Student: The target is small ribosomal subunit protein bS6 from Chloroflexota: MSKNRIYELTVLIHPQLEEDARKQLVEQITKMVSVGEGADEQIAVTHWGSRSMAYEIKNSREAYYVYFEGPMDGSKIREVERQFTYNDDILRYLFVRKED

The starting nanobody, numbered sequentially, is: DVQLVESGGGLVQPGGSLRLSCAASGRPISSYRNGWFRQAPGKEREFVVAILPSGTTIDAVSLEGRFTISRDNAKNTVYLQINSLRPEDTAVYYCASARPRRGGVVPTPEFMDYWGQGTLVTVSS

Backbone model:
């Protein structure tokens, strides 16, 4: 197996999504990016909360910002991005790779 | 209290390379997250690459590693090396800096504290 790299993922969630549904979405995202069963806890999740965006997306000028950091499976990123694009509750996402 | 000035943009051929510079004044860049964003015509300003005070770099996965950031603390300057240029890389490239914060800094435009005026890179089709 290839060595799993540390990635950062920023997800901007539609502010109309209710808190319980947002928590479920964050848990689903964590599982989607984790490198294996039981690896969810290796992903650090930071809730930055609601903030104004620099531009309007899907009729919203605000988003709920969530930041994920940890080991992720780089081979899954394209499929995860595809699923995010079709999710109406996700306004924007950005995967970044960390290099030391 | 920080000023950023980009330079080095211009017209390049596909497959070529280009190096952009961002000269900073006011405060030492070694204490900041320094990075590059770009904005293509009709598109949103998007993150490209950044370097942390520690020297750790981060880069957008979608850009396939073609963009490399480096820093010269003595000159208070950040560089962007762009390789294997493609027509879709045509954009205004912006240097940006963010003050250190607990919990990190999200690589989106609204989290940056200082911006340069931008330098245009045009890749011929």
């Amino acid at each position: 197996m290839s060595k799993n790299r540390i990635y950062e993922l920023t997800v901007l969630i539609h502010p109309q999504l209710e808190e319980d549904a947002r928590k479920q979405l964050v848990e689903q995202i964590t599982k989607m990016v984790s490198v294996g069963e039981g690896a969810d806890e290796q992903i650090a999740v930071t809730h930055w909360g609601s903030r104004s965006m620099a531009y309007e997306i899907k009729n919203s000028r605000e988003a709920y910002y969530v930041y994920f950091e940890g080991p992720m499976d780089g081979s899954k990123i394209r499929e995860v991005e595809r699923q995010f694009t079709y999710n109406d509750d996700i306004l924007r996402y950005l995967f970044v790779r960390k290099e030391d | 209290d920080v000023q950023l000035v980009e330079s080095g943009g211009g017209l390049v051929q596909p497959g070529g390379s280009l190096r952009l510079s961002c000269a900073a004044s006011g405060r030492p860049i070694s204490s900041y997250r320094n990075g590059w964003f770009r904005q293509a015509p009709g598109k949103e300003r998007e993150f490209v690459v950044a370097i942390l005070p520690s020297g750790t770099t981060i880069d957008a996965v979608s850009l396939e590693g073609r963009f490399t950031i480096s820093r010269d603390n003595a000159k208070n300057t950040v560089y962007l090396q762009i390789n294997s240029l493609r027509p879709e890389d045509t954009a205004v490239y912006y240097c940006a800096s963010a003050r250190p914060r607990r919990g990190g800094v999200v690589p989106t435009p609204e989290f940056m504290d200082y911006w340069g005026q931008g330098t245009l890179v045009t890749v011929s089709s």

Tutor: Every structure and outcome here is computed, and none comes from measurement.

Student: The binder's F111, in CDR3, rests against the target's R51 and Y65. Is binding preserved in the F111L candidate?

Tutor: No, it's predicted to fall sharply, so the starting design remains the running best. No reliable bound arrangement emerges. Leucine is still hydrophobic, but it probably cannot replace a broad, flat ring against arginine and tyrosine.

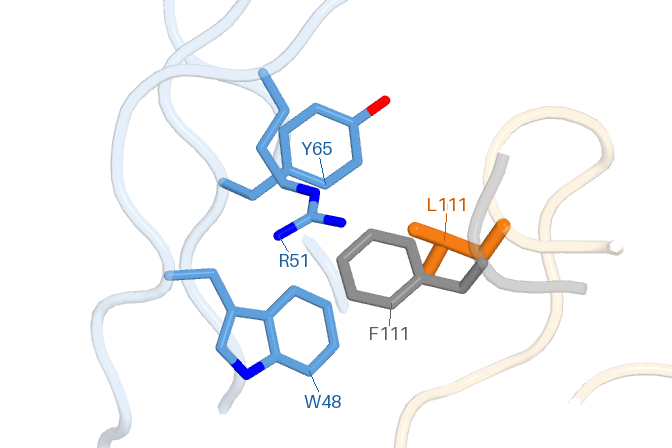
F111L near the target's W48, R51 and Y65, with the old side chain gray, the new one orange and target residues blue. Dashes in these pictures mark polar contacts in a single prediction; the discussion ignores those that don't recur across predictions.

Student: I58 in CDR2 touches the target's V96 and K98, and V106 in CDR3 touches its T10 and W48. Suppose I58D and V106H were introduced together. What would happen?

Tutor: Binding would probably weaken greatly, and the placement on the target becomes uncertain. Both mutations put polar groups where hydrophobic ones made contact, which may be costly, but their effects cannot be separated.

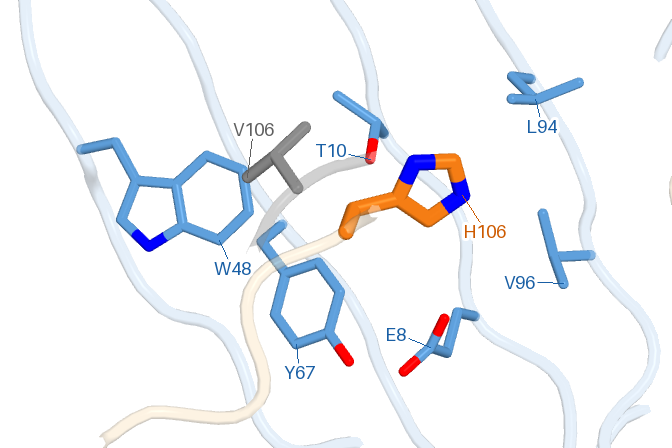
V106H with the target's T10, W48 and neighboring residues.

Student: P107 in CDR3 lies against the target's L94. Does P107F leave binding unchanged?

Tutor: No, predicted binding drops steeply, and the complex has no dependable geometry. Phenylalanine may be too bulky here, and the loop also loses proline's backbone constraint.

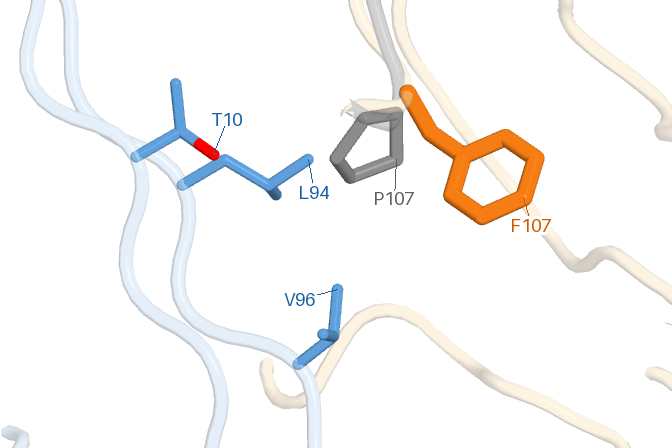
P107F with the target's T10, L94 and V96.

Student: Back to I58, against the target's V96 and K98. True or false: I58T on its own binds less tightly than the running best.

Tutor: False; it is predicted to bind more tightly and becomes the running best. T58 touches the same two residues, so the contacts don't explain the gain. Perhaps threonine keeps the branched shape that suits an extended backbone, while its hydroxyl fits better beside a charged lysine.

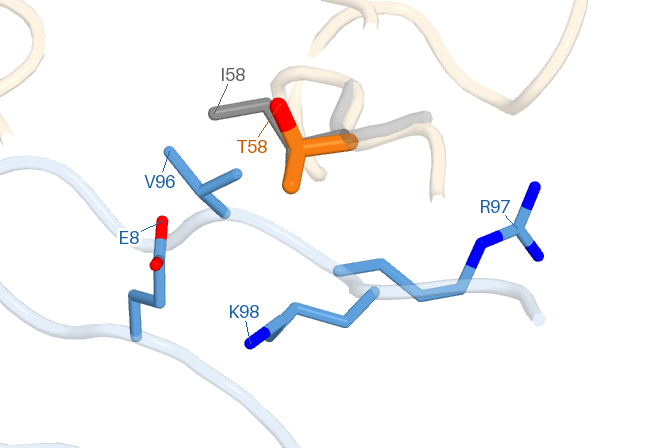
I58T with the target's E8, V96, R97 and K98.

Student: G104 in CDR3 only grazes the target's W48. Is binding preserved with G104P?

Tutor: Preserved and improved, in the prediction, so P104 joins T58 in the running best. The proline ring sits against the target's W48 and Y67. It likely supplies a surface that glycine lacks, and it may stiffen the loop too.

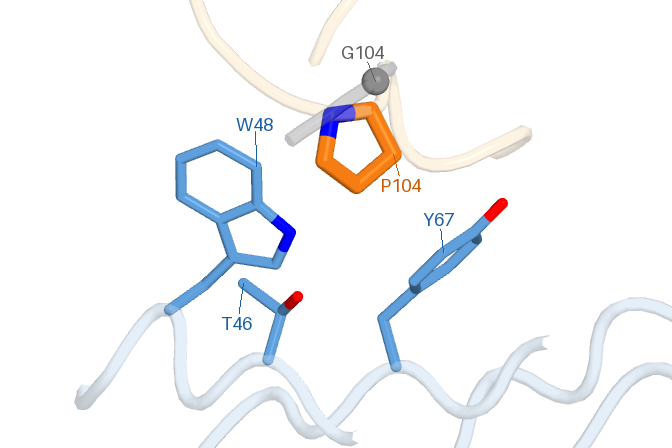
G104P with the target's T46, W48 and Y67.

Student: In CDR2, T57 makes a backbone hydrogen bond with the target's E99. D59 makes one with the target's R97, and also leans on it and forms a salt bridge. What if T57Y and D59A came in together?

Tutor: Binding would be expected to weaken greatly. Both backbone bonds survive, but A59 has neither the salt bridge nor the side-chain contact with R97. Losing that charge pair is a plausible cause, although the tyrosine could contribute.

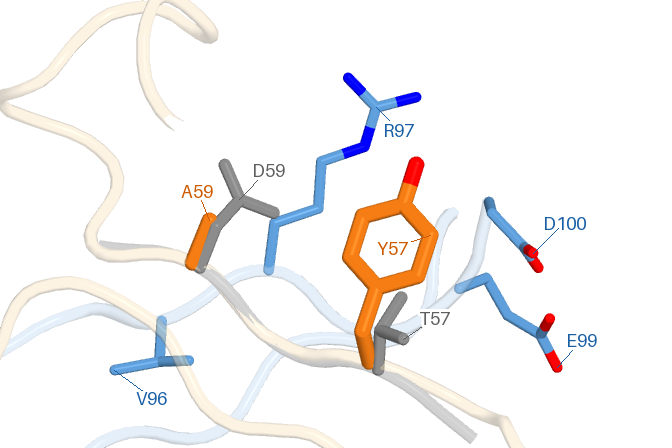
T57Y and D59A with the target's V96, R97, E99 and D100.

Student: P104 meets the target's W48 and Y67. E110, also in CDR3, touches the target's M53 and hydrogen-bonds to its Y65. Does combining P104I and E110S leave binding unchanged?

Tutor: No, computed binding goes far down, with no trustworthy placement of the binder. Isoleucine removes the loop's proline ring, and serine may be too short to reach Y65. Either or both could be responsible.

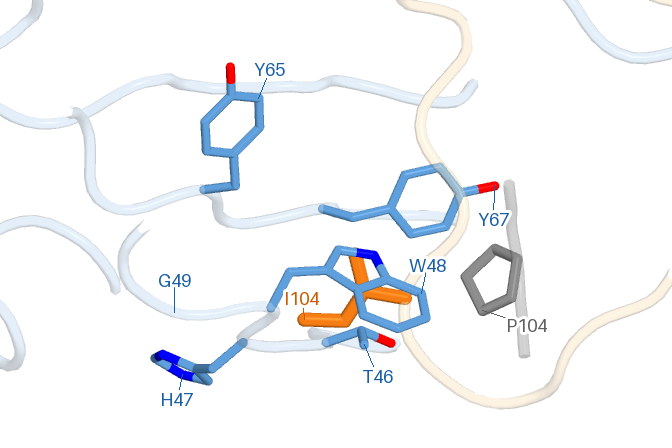
P104I laid onto the earlier design's pose, with target residues including T46, W48, Y65 and Y67.

Student: T57 holds the target's E99 through its backbone. True or false: T57A binds less tightly than the running best.

Tutor: False; predicted binding is roughly equal, and the running best stays as it is. A57 keeps the backbone bond and adds contact with E99, while the binder's P104 picks up the target's T46. A backbone bond needs no particular side chain, which probably explains the tolerance.

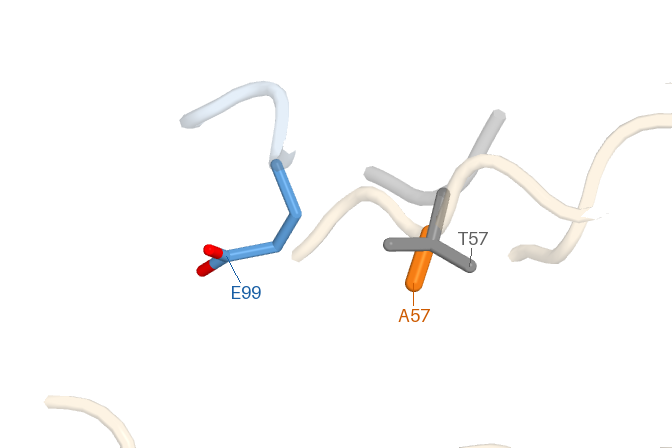
T57A beside the target's E99.

Student: In the running best, F111 touches the target's W48 as well as R51 and Y65. Is binding preserved with F111W?

Tutor: No, the prediction is a large reduction. W111 keeps W48 and R51 but loses Y65, and a new contact between the binder's E110 and the target's A54 doesn't compensate. Being aromatic seems insufficient; the larger ring probably cannot settle against all three residues.

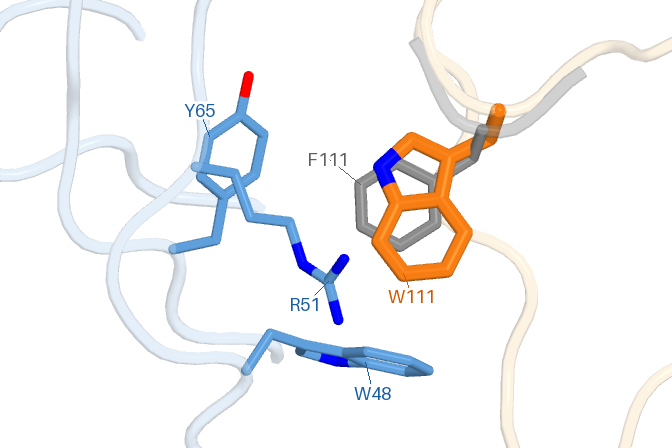
F111W with the target's W48, R51 and Y65.

Student: T56 in CDR2 just brushes the target's K98 and E99. Suppose it became leucine, T56L. What would happen to binding?

Tutor: It would probably weaken. L56 makes fuller contact with K98, so contacts alone don't account for the loss. A small polar residue may suit these charged neighbors better than a hydrophobic one.

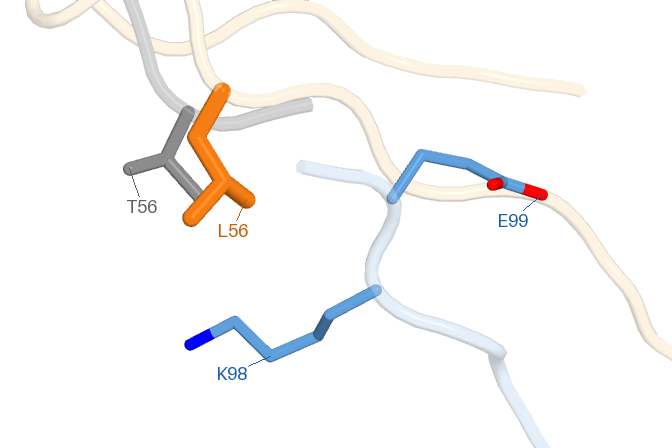
T56L with the target's K98 and E99.

Student: Again, P104 rests on the target's W48 and Y67. Does P104V alone leave binding unchanged?

Tutor: No, modelled binding goes down. V104 still touches both aromatic residues, which suggests that proline offers more than hydrophobic surface. Its ring shape, or its hold on the backbone, probably matters too.

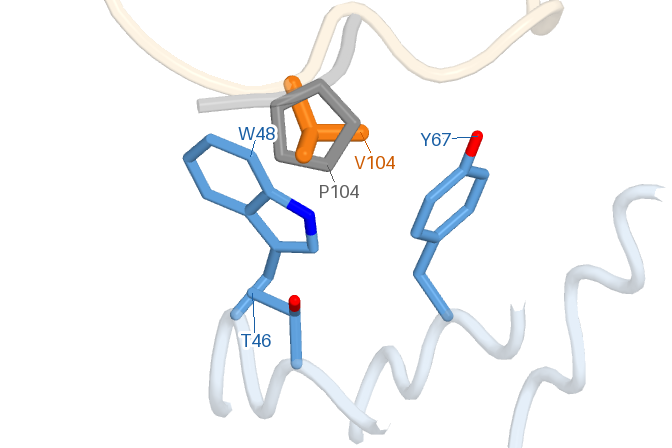
P104V with the target's T46, W48 and Y67.

Student: Take F111 again, against the target's W48, R51 and Y65. True or false: F111V binds less tightly than the running best.

Tutor: True, it is predicted to bind much less tightly. V111 makes no lasting contact with the target, and the binder's E110 loses its hydrogen bond to Y65. The binder's P104, V106 and E110 gain contacts with the target's T46, Y65 and A54, respectively, but valine seems too short to fill the space that phenylalanine leaves.

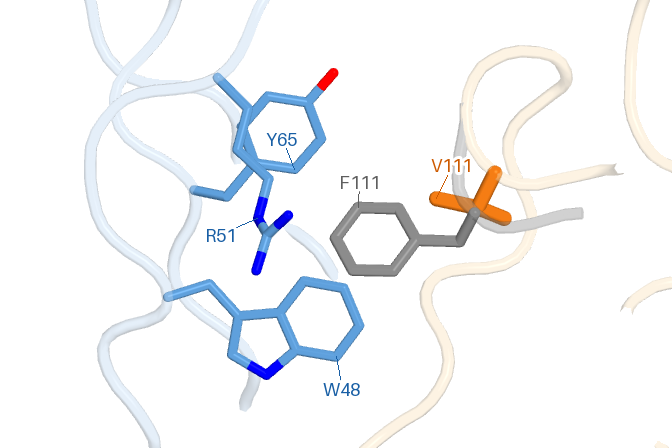
F111V with the target's W48, R51 and Y65.

Student: With the same three target neighbors around F111, is binding preserved in the F111R candidate?

Tutor: No, it's expected to fall greatly. R111 touches only W48, and the bond from the binder's E110 to the target's Y65 disappears again. A positive charge is probably unwelcome near the target's R51. Given leucine, tryptophan and valine too, this site appears to need phenylalanine's particular size and shape.

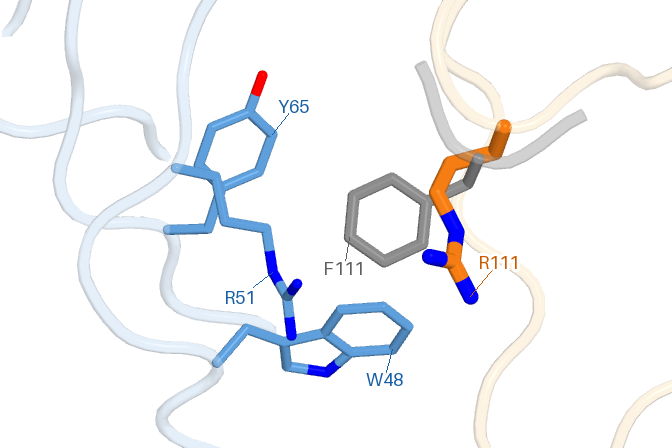
F111R with the target's W48, R51 and Y65.

Student: T56 has only glancing contact with the target's K98 and E99. What would T56M do to binding?

Tutor: It would likely weaken it. M56 lies against K98, as leucine does. Both longer hydrophobic side chains fare worse than threonine, so extra nonpolar contact seems to offer little among these charges.

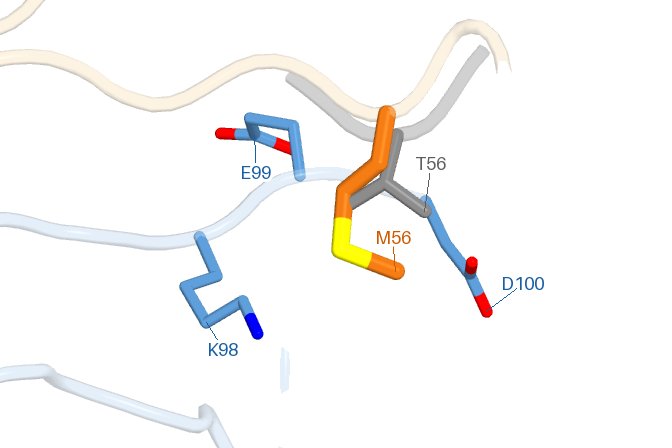
T56M with the target's K98, E99 and D100.

Student: T58 touches the target's V96 and K98. Does T58N leave binding unchanged?

Tutor: No, predicted binding falls a long way. N58 keeps V96 but loses K98. Polarity alone is therefore unlikely to explain threonine's advantage over isoleucine. Both of those branch right beside the backbone, and asparagine does not.

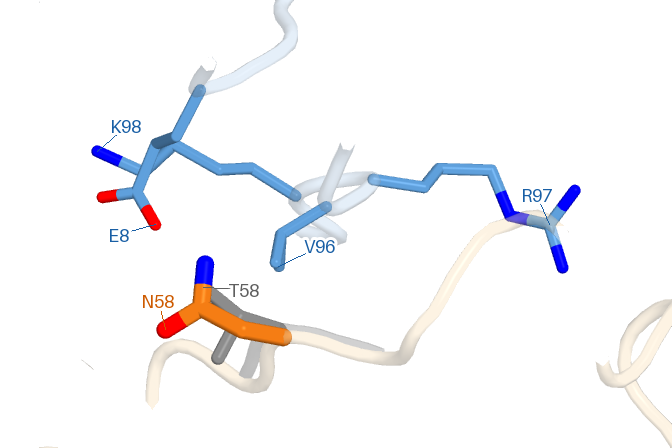
T58N with the target's E8, V96, R97 and K98.

Student: T57 has its backbone bond to the target's E99, and the binder's A98, in CDR3, has no regular target contact. True or false: a candidate with T57K and A98T binds less tightly than the running best.

Tutor: False; it is predicted to bind more tightly, and both mutations enter the running best. K57 keeps the backbone bond, and T98 stays off the target. The binder's P104 gains the target's T46, and V106 gains its Y67. Lysine might favor the acidic surroundings of E99, though no salt bridge appears, or T98 might adjust CDR3 from within. Neither can be credited alone.

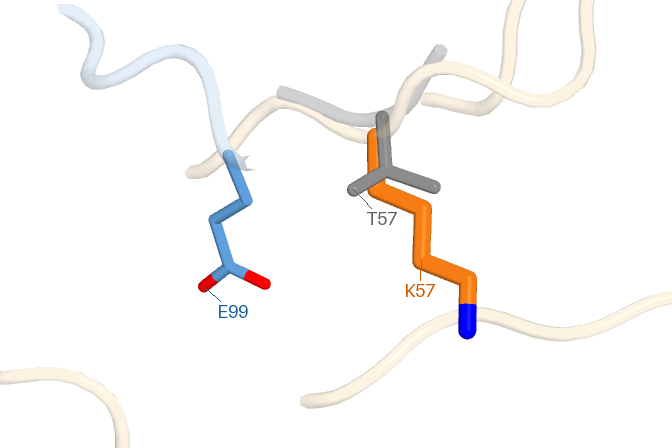
T57K beside the target's E99.

Student: In CDR3, V105 skims the target's Y67, and P107 rests on its L94. Is binding preserved with V105Q and P107Y together?

Tutor: No, it's reduced in the prediction. Q105 only brushes the target's E8, T10 and Y67, and Y107 contacts its V96 instead of L94. The binder's framework residue E44 loses a salt bridge with the target's R92, and V106 loses the target's T10. The fit appears to shift, but this pair doesn't reveal which mutation shifts it.

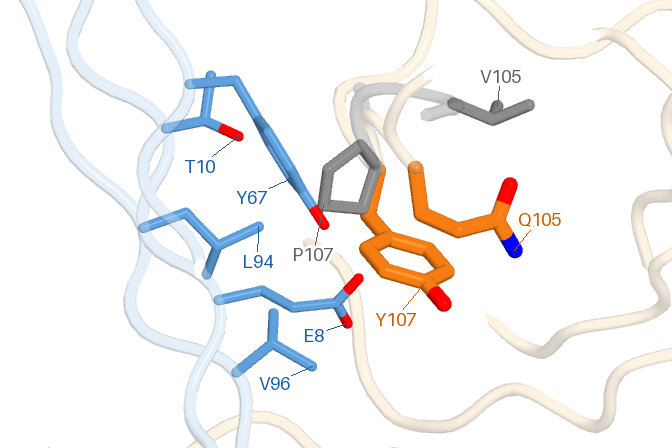
V105Q and P107Y with the target's E8, T10, Y67, L94 and V96.

Student: Suppose P107Y were introduced alone, replacing that proline against the target's L94. What would happen?

Tutor: Binding would probably weaken. Y107 again moves to V96, and the binder's E44 again loses the target's R92. V106 loses the target's T10 and Y67, while a new salt bridge joins the binder's E64 to the target's R78. So the tyrosine suffices for a predicted loss without V105Q. Taken with P107F, this suggests that a large ring here disturbs the neighboring contacts.

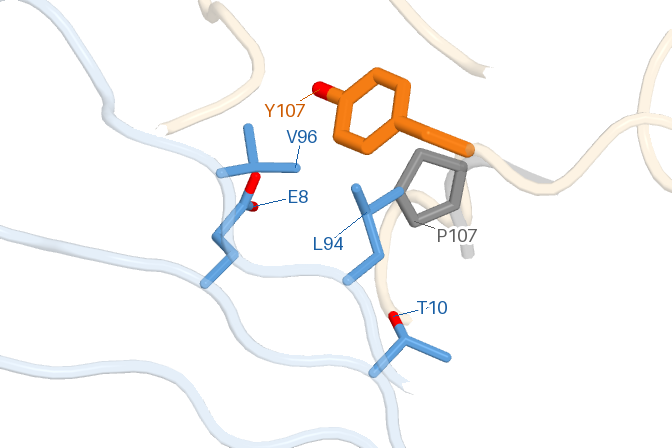
P107Y with the target's E8, T10, L94 and V96.

Student: T58 sits against the target's V96 and K98. Does T58Y leave binding unchanged?

Tutor: No, computed binding goes down. Y58 keeps both contacts and reaches the target's E8. The binder's V105 also gains contact and a backbone hydrogen bond with E8, and its E44 hydrogen-bonds to the target's Y55. But P104 loses the target's T46, and V106 loses its T10 and Y67. The bulky ring seems to buy new contacts at the expense of more useful ones in CDR3.

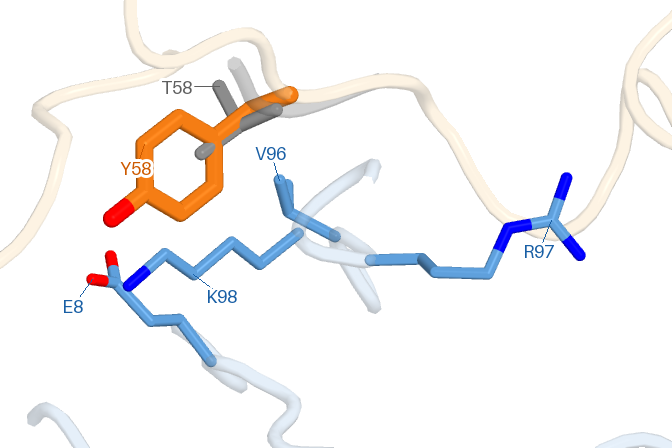
T58Y with the target's E8, V96, R97 and K98.

Student: Which design comes out best overall?

Tutor: The one carrying T57K, I58T, A98T and G104P. It is predicted to bind far better than the starting design, and its interface is modelled with confidence.

Its sequence is: DVQLVESGGGLVQPGGSLRLSCAASGRPISSYRNGWFRQAPGKEREFVVAILPSGTKTDAVSLEGRFTISRDNAKNTVYLQINSLRPEDTAVYYCASTRPRRGPVVPTPEFMDYWGQGTLVTVSS

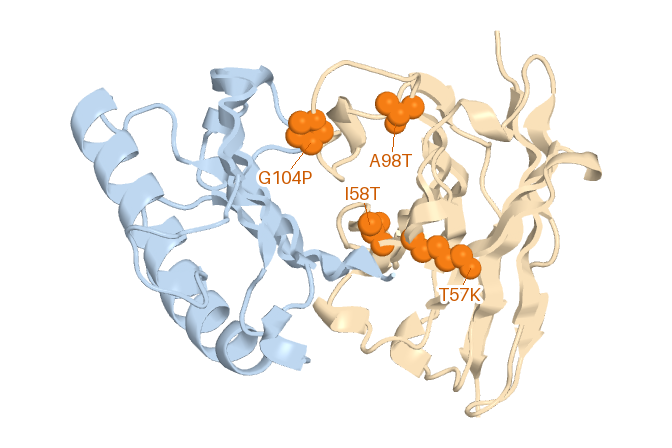
The whole final complex, with the target pale blue, the binder pale orange and side chains that differ from the start as orange spheres.

Student: So what does this target want from a binder?

Tutor: The predictions favor backbone pairing along the target's strand, with binder positions 57, 59 and 61 bonded to its E99, R97 and F95. Position 57 tolerates some variety. Position 58 does best with small, branched threonine, and 56 prefers threonine to longer hydrophobic residues. Aspartate at 59 complements the target's R97, though its contribution is never isolated.

They also favor a closely fitted CDR3. F111 against the target's W48, R51 and Y65 accepts none of the replacements tried. Proline suits 104, against the target's T46, W48 and Y67, and 107, against its L94. V106 adds hydrophobic contact, and E110 hydrogen-bonds to the target's Y65, although each is changed only alongside another mutation.

The framework contributes as well, through positions left untested. V61 nestles among the target's Y7, I77 and F95 to R97, F47 covers its L94 and V96, E44 pairs with its R92, and R45 meets its Y55.

The predictions argue against replacing F111, putting large aromatic rings at 107 or 58, using asparagine at 58, or adding hydrophobic bulk at 56. A new contact is not in itself a gain, especially when it displaces those already holding CDR3 against the target.